A minibinder against proline dehydrogenase from Acidobacteriota

The most distinctive residue of the site was its lone histidine, set in a loop amid helices rich in aromatic, aliphatic and arginine side chains. It belonged to proline dehydrogenase from Acidobacteriota, the target of a 68-residue minibinder. All structures and binding effects described here were predicted by computation, and experiments might show otherwise.

Target sequence: MLRTMLLTLSRQNWLRDWMQNSPSAARFTSRFVAGRTLGQALAVCQKLRKEGILATLDHLGENVTSIEEAGTSRDAYLKALDGIADNEIGSTVSVKLTQMGLDISEHHARENVRQLAARARELGTRIEIDMESSAYVDRTLAIVRMVHAGTANARAVIQAYLRRSEADIEQLCKDGIPVRLCKGAYSEPAAVAFQNKDEVDANYLRLMRKLMTDGVYPAIASHDERMVREAIREARERGLKAKDFEIQMLYGIRRDLQKELVMDGYRLRLYVPYGDAWYPYFMRRLAEKPANVWFLVRNLMKA

Starting binder sequence: MEEFLEKLRNLDEEDRDNFINVFGYMFMAQQISEFDGLDDGIFALDFMEDEDAEDFKTSLKKLIKKLS

In silico complex, binder last:
Amino acid sequence: MLRTMLLTLSRQNWLRDWMQNSPSAARFTSRFVAGRTLGQALAVCQKLRKEGILATLDHLGENVTSIEEAGTSRDAYLKALDGIADNEIGSTVSVKLTQMGLDISEHHARENVRQLAARARELGTRIEIDMESSAYVDRTLAIVRMVHAGTANARAVIQAYLRRSEADIEQLCKDGIPVRLCKGAYSEPAAVAFQNKDEVDANYLRLMRKLMTDGVYPAIASHDERMVREAIREARERGLKAKDFEIQMLYGIRRDLQKELVMDGYRLRLYVPYGDAWYPYFMRRLAEKPANVWFLVRNLMKA
Amino acid sequence: MEEFLEKLRNLDEEDRDNFINVFGYMFMAQQISEFDGLDDGIFALDFMEDEDAEDFKTSLKKLIKKLS
Repeated sequence: MLRTMLLTLSRQNWLRDWMQNSPSAARFTSRFVAGRTLGQALAVCQKLRKEGILATLDHLGENVTSIEEAGTSRDAYLKALDGIADNEIGSTVSVKLTQMGLDISEHHARENVRQLAARARELGTRIEIDMESSAYVDRTLAIVRMVHAGTANARAVIQAYLRRSEADIEQLCKDGIPVRLCKGAYSEPAAVAFQNKDEVDANYLRLMRKLMTDGVYPAIASHDERMVREAIREARERGLKAKDFEIQMLYGIRRDLQKELVMDGYRLRLYVPYGDAWYPYFMRRLAEKPANVWFLVRNLMKA
Repeated sequence: MEEFLEKLRNLDEEDRDNFINVFGYMFMAQQISEFDGLDDGIFALDFMEDEDAEDFKTSLKKLIKKLS
């Protein structure tokens, strides 16, 4: 019911126009979305660079239902890479393979990613390949390995809530492939994923320690101060310097912790979403995990 | 569903701002969940600035009163 409602709202053009063009909406969304255009995203990245903060750009695109639409998404990322280079920003891009056509044709998704990786290499940067639901893990890692064998400029993303993740990290470390470690948010059965927070948190710490020990340039993606402090402690115990790993956080979230990390000399990279289709994208994302909506409403009823 | 859409279409400017705020904060919670695995929205609010968290709660209460 709630999922169907959110998907229905995502398809309302009058609501999309209202949300994306309202001055009130623009003021609010500027806190966590760089804007609708590449120019706005690049301006945010330049401002962050002046503050000593790195970025990775995420283009929020329409739902991809054809090879042609996947090509449009690829072209948006090629423009982003050119803009990063032209403005000497030094940012990476974060790419979801479903936006490259993975659900339609793995062959075309591979070709789209190969083009992005090649362009990023020419421009002296890398691509970060986001992990989606568990159904995509094997194909996603195969594409990461393809890029590694070619231009060697991809970062993999691994989700601590998946039971398979320890084995995947061990192999990625052997291959010398940099990893971003997240907890994960997709709904998965118990055979595939840990079902409670304590297990996910414990596994996150265990995988983080493995990355700090055996990994190449680990990225620890978390807003949880306990996870970040434990990562810093582990890096120090392993003799890693601040330049040997990075912390990743969302644009606009925990700005207090962001400032603290930069002042303490750690490398911080922010995930910066932008795009003309941010409203329908957001509604689809909410529909995939409506529990966040339910908990917010429940919490408000108590207050 | 058609009734809910009509209620949204008929909101005045102030109530539209409340809807925008509620939606934006729900999106923030969803974005955070990709990094931190947040299955309850309470943790997402804990990562917000105090003013933003209070703004969200106020906007949601006003919107619920208007649409209920």

In the starting model, the binder's second helix made much of the interface, with Asp36 hydrogen-bonded to that histidine, the target's His223. Each mutant was made from the best design so far and compared with it.

1. Leu5 to Tyr with Phe27 to Ile gave a predicted binder about equivalent to the starting design, which was retained. In the binder's first helix, Tyr5 rested on the target's Thr8 and Leu9, whereas leucine had touched Gln12. In the second helix, Ile27 met the same target residues as phenylalanine had, Phe32 and Phe282, suggesting that an aliphatic side chain could supply this nonpolar contact.

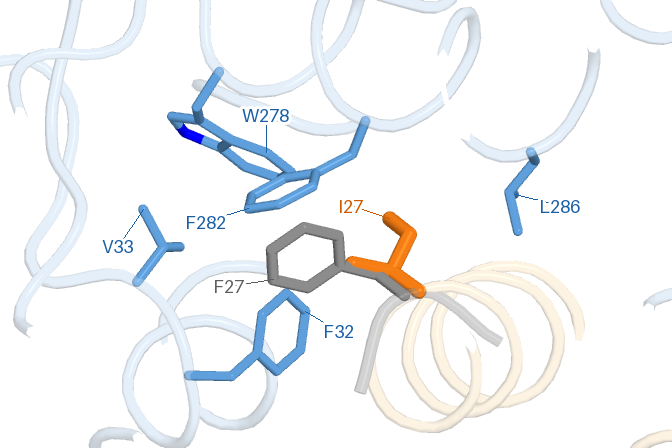
Phe27 to Ile near the target's Phe32, Trp278 and Phe282, with the old side chain gray, the new one orange and target residues blue. In every panel, a dashed line is a polar contact in that particular model; the text follows the consensus of the predictions, so the two can differ.

2. Glu34 to Asp seemed to enhance modelled affinity, and this mutant became the best design so far. Both acids, in the second helix, formed a salt bridge with the target's Arg285. With the shorter one, the binder's Phe27 also reached the target's Trp278, Tyr279 and Met283, although binder Tyr25 and Gln30 lost hydrogen bonds. Keeping the ion pair at closer range may have let the helix settle against the hydrophobic surface.

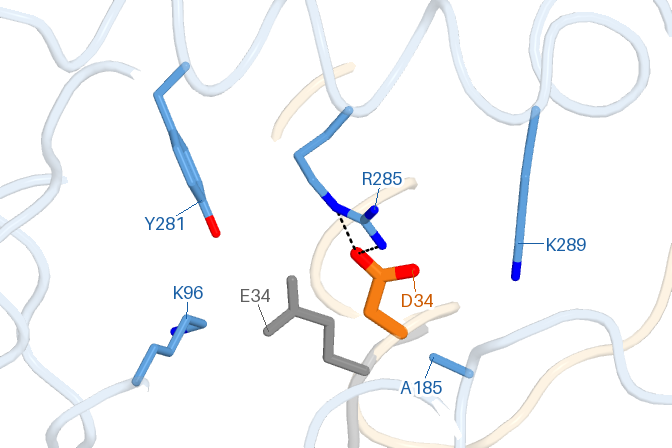
Glu34 to Asp, with the target's Tyr281, Arg285 and Lys289.

3. For Phe4 to Leu with Arg16 to Leu, predicted affinity was similar to that of the best design so far, and neither substitution was kept. Leu4, in the first helix, still lay against the target's Met5, and Leu16, in the second, against Trp18. These contacts apparently needed neither an aromatic ring nor a positive charge.

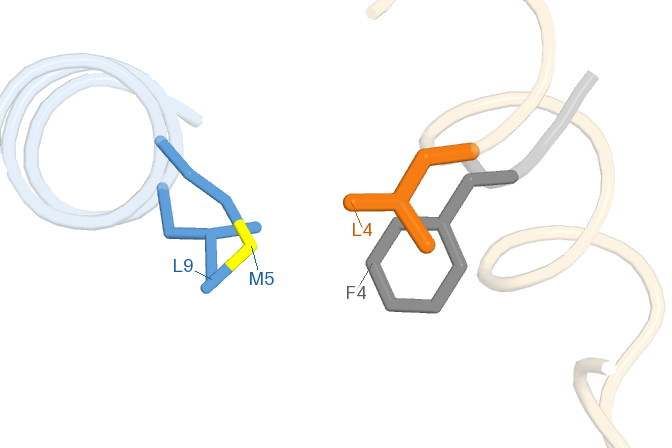
Phe4 to Leu beside the target's Met5 and Leu9.

4. Met26 to Lys with Ala29 to Asp made a poorer binder in the prediction and was discarded. Met26 had nestled against the target's Leu286 and Val293; lysine lay instead against Asn292 and Phe295. Ala29 had grazed the target's Leu296, while aspartate found no stable partner, and the whole pose shifted. Placing charges on a nonpolar face of the second helix was probably costly, though their separate effects were unresolved.

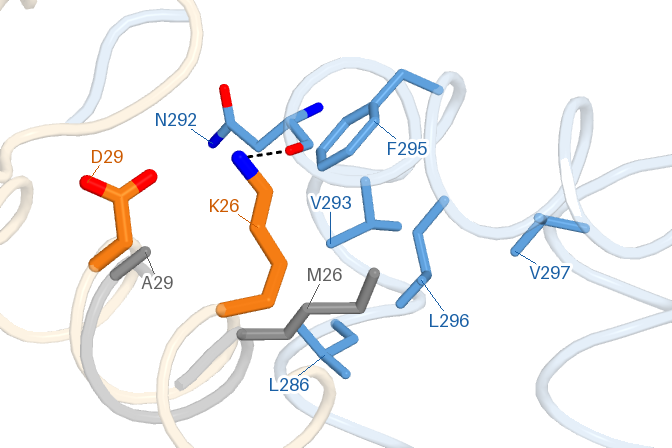
Met26 to Lys and Ala29 to Asp, with the target's Leu286, Asn292, Val293, Phe295 and Leu296.

5. Phe27 to Tyr appeared to diminish predicted affinity and was not adopted. Phenylalanine had been surrounded by the target's Phe32, Trp278, Tyr279, Phe282, Met283 and Leu286; tyrosine kept only Phe32 and Phe282. A buried hydroxyl needs room and a hydrogen-bond partner, and this pocket may have offered neither. A new salt bridge from binder Asp34 to target Lys289 did not make up the difference.

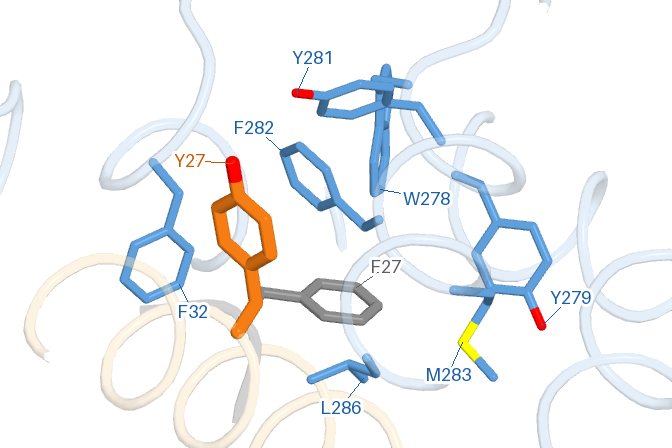
Phe27 to Tyr among the target's Phe32, Trp278, Tyr279, Phe282, Met283 and Leu286.

6. With Leu5 to His and Phe19 to Met, computed affinity was lower, and the pair was dropped. His5 touched the target's Thr8 in place of Gln12. Phe19, in the second helix, had covered the target's Leu15, Trp18 and Met19, whereas methionine only brushed Leu15, and the binder's Phe23 and Phe27 also lost some packing. Removal of the broad ring was a plausible cause, but the histidine could not be excluded.

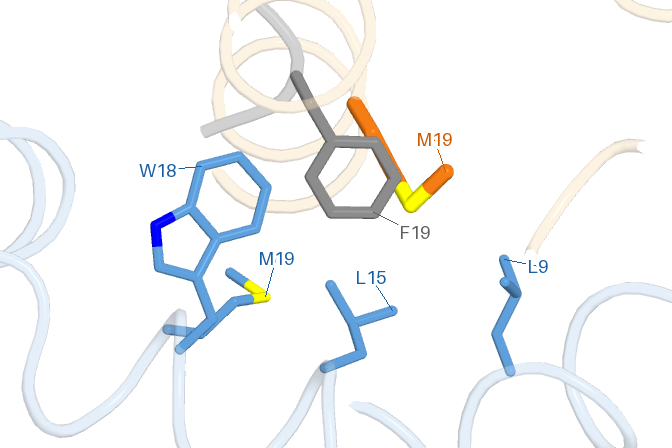
Phe19 to Met, with the target's Leu15, Trp18 and Met19.

7. Gln31 to Glu yielded an equivalent binder by prediction, so glutamine stayed. Either side chain leaned from the second helix onto the target's Phe282. Their nearly identical shapes probably mattered more here than the difference in charge.

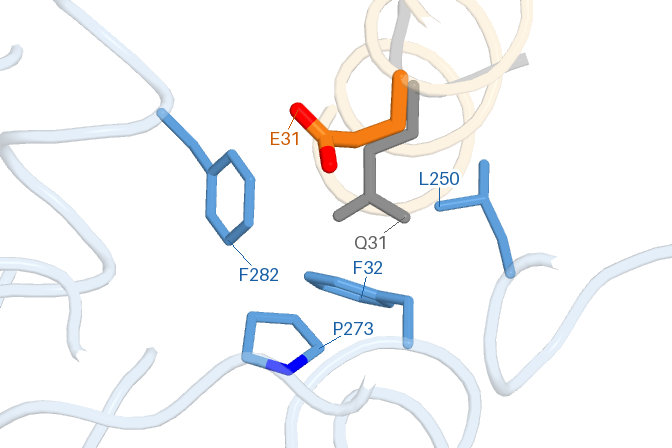
Gln31 to Glu beside the target's Phe32 and Phe282.

8. Glu49 to Asp seemed to leave modelled affinity intact and was not carried forward. Glutamate, in a binder loop, had hydrogen-bonded to the backbone of the target's Arg255 while lying near the like-charged Asp256. Aspartate made no lasting contact, so the lost bond and the relieved repulsion may have cancelled.

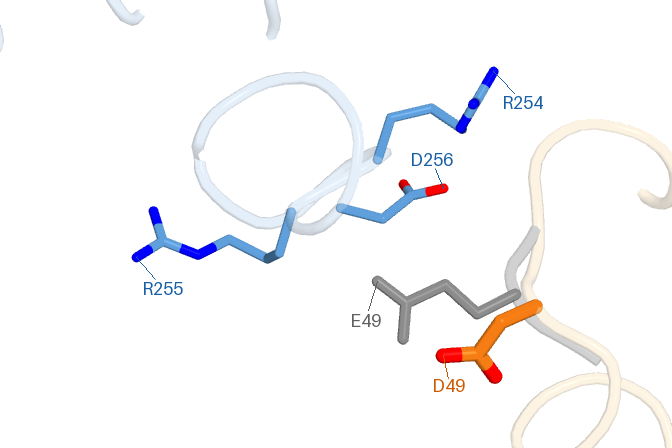
Glu49 to Asp near the target's Arg254, Arg255 and Asp256.

9. For Phe27 to Tyr with Ile32 to Phe, predicted affinity was far lower, and the mutant was set aside. Tyr27 gave up most of the pocket, touching only the target's Tyr281 and Phe282. The binder's new phenylalanine kept isoleucine's contact with target Ile253 and added His223, while binder Phe35 lost touch with target Ser222. Since the drop exceeded that with tyrosine alone, the extra bulk probably disturbed the second helix further.

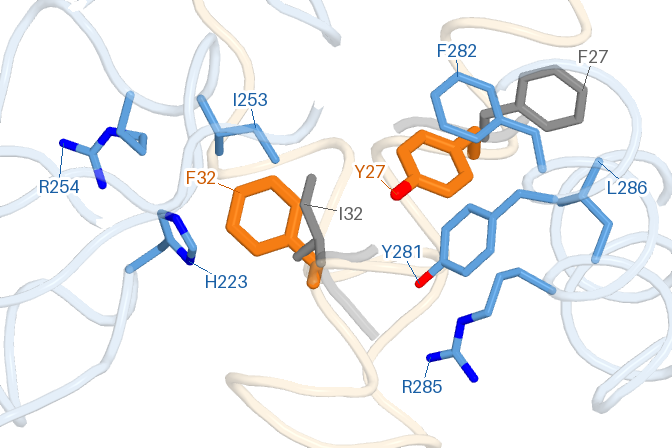
Phe27 to Tyr and Ile32 to Phe, with the target's His223, Ile253, Tyr281 and Phe282.

10. Leu5 to Ile produced a binder computed to be on a par with the best design so far, and leucine remained. Both isomers rested against the target's Gln12, a contact that seemed indifferent to where the side chain branched.

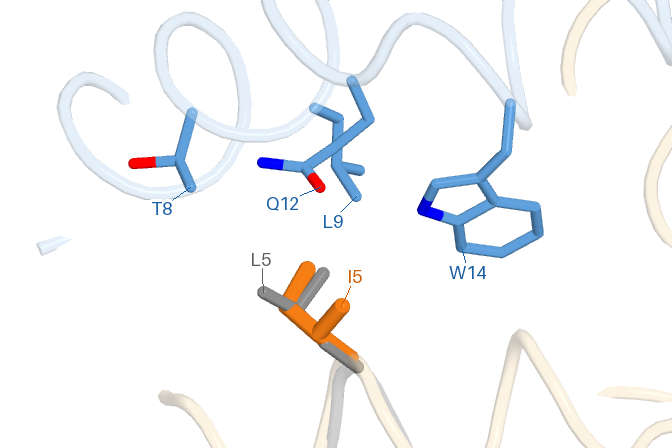
Leu5 to Ile, with the target's Thr8, Leu9, Gln12 and Trp14.

11. Asp40 to Asn with Gly41 to Ser appeared to raise predicted affinity, and both were carried forward. The original residues, where a loop entered the third helix, had scarcely reached the target's Asn292. Asn40 now lay on the target's Phe295, and Ser41 hydrogen-bonded to Asn292 through both backbone and side chain while touching Leu296. A neutral amide may have suited the aromatic neighbor, and serine supplied a hydroxyl that glycine lacked, but neither was tested alone.

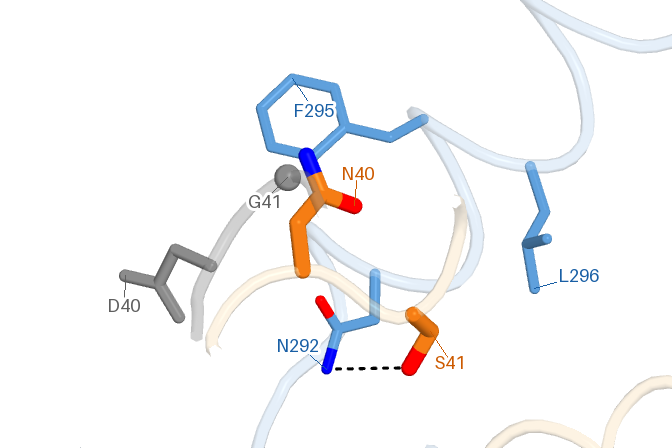
Gly41 to Ser and Asp40 to Asn, with the old binder laid onto the new pose beside the target's Asn292, Phe295 and Leu296.

12. With Asp17 to Ile, Ile20 to Thr and Lys57 to Arg, modelled affinity was higher, giving a new best design so far. In the second helix, Ile17 settled against the target's Ser24, which aspartate had only skimmed. Thr20 preserved isoleucine's packing on the target's Met19, Ala25 and Phe28 and added a hydrogen bond to Trp18. In the fourth helix, Arg57 still lay on the target's Leu300 and bonded to its backbone, whereas lysine had bonded to that of Ala303. Threonine's mix of methyl and hydroxyl seemed well suited to its surroundings, though the gain could not be assigned to any one substitution.

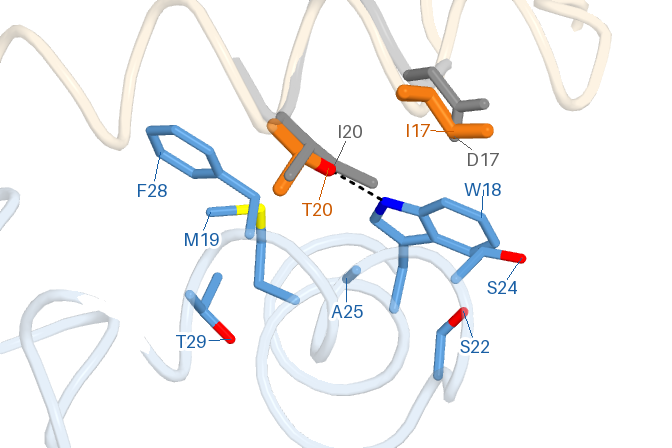
Ile20 to Thr and Asp17 to Ile, with the target's Trp18, Met19, Ser24, Ala25 and Phe28.

13. Phe27 to Tyr, made in this newer background, again gave a poorer predicted binder and was rejected. Tyrosine held the target's Phe32 and Phe282 but lost Trp278, Tyr279, Met283 and Leu286. The repetition strengthened the inference that the pocket disfavored a hydroxyl.

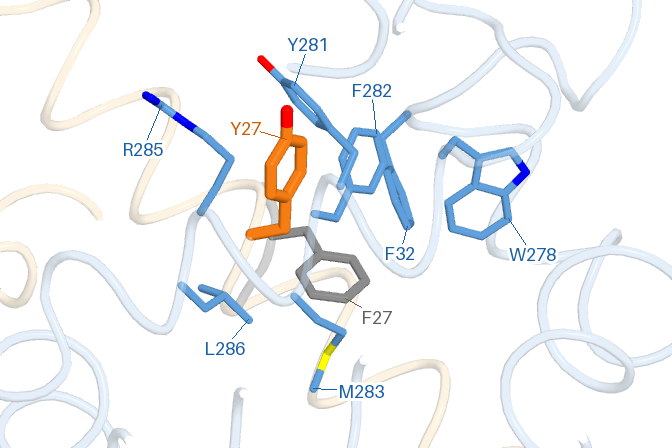
Phe27 to Tyr, with the target's Phe32, Trp278, Phe282, Met283 and Leu286.

14. Phe27 to Tyr with Met28 to Val seemed to reduce computed affinity, and neither was kept. Tyr27 touched only the target's Phe282. Next to it, Met28 had spanned the target's Phe32 and Ile253, while the shorter valine reached only Phe32. Tyrosine alone had already been unfavorable, so valine's share remained uncertain.

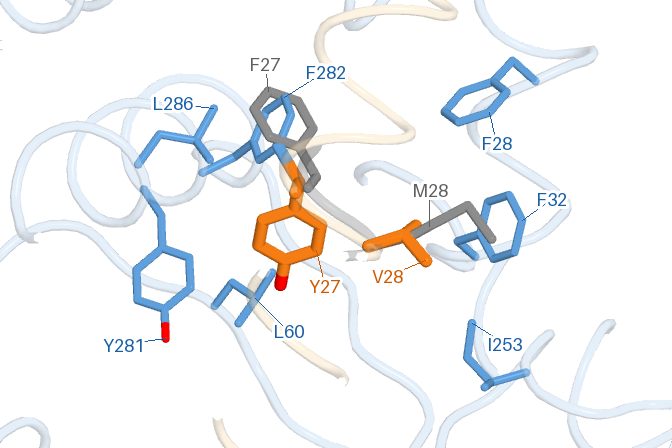
Phe27 to Tyr and Met28 to Val, with the target's Phe32, Ile253, Phe282 and Leu286.

The best design overall was mutant 12, predicted to bind far better than the starting design. It carried Asp17 to Ile, Ile20 to Thr, Glu34 to Asp, Asp40 to Asn, Gly41 to Ser and Lys57 to Arg.

Final binder sequence: MEEFLEKLRNLDEEDRINFTNVFGYMFMAQQISDFDGLDNSIFALDFMEDEDAEDFRTSLKKLIKKLS

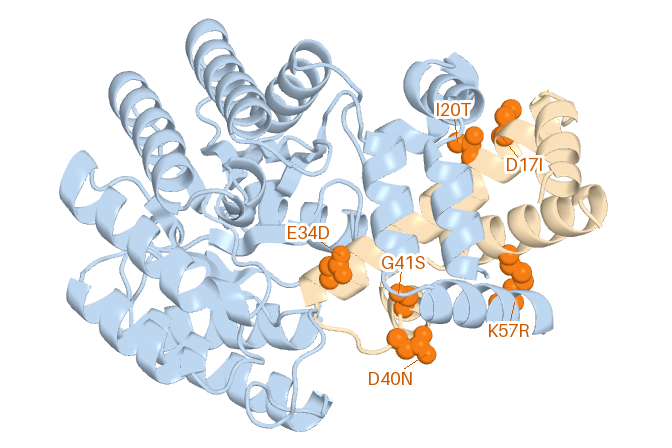
The final complex, with the target pale blue, the binder pale orange and the substituted side chains as orange spheres.

The predictions favored a largely nonpolar second helix, with binder Phe27 in the pocket around the target's Trp278 and Phe282, supported by Phe19, Met26, Met28 and Ile32. Around this core they preferred a short acid at binder position 34 for the target's Arg285 and, as parts of combined substitutions, Asn40 and Ser41 near the target's Phe295 and Asn292, and Ile17, Thr20 and Arg57. The binder's Phe35 and Asp36 held the target's His223 loop but were never varied, while positions 4, 16, 31 and 49 tolerated the replacements tried, and position 5 accepted isoleucine. The clearest thing to avoid was tyrosine at 27, especially with added bulk at 32. Charges at 26 and 29 together, and methionine at 19 paired with histidine at 5, were also predicted to weaken binding.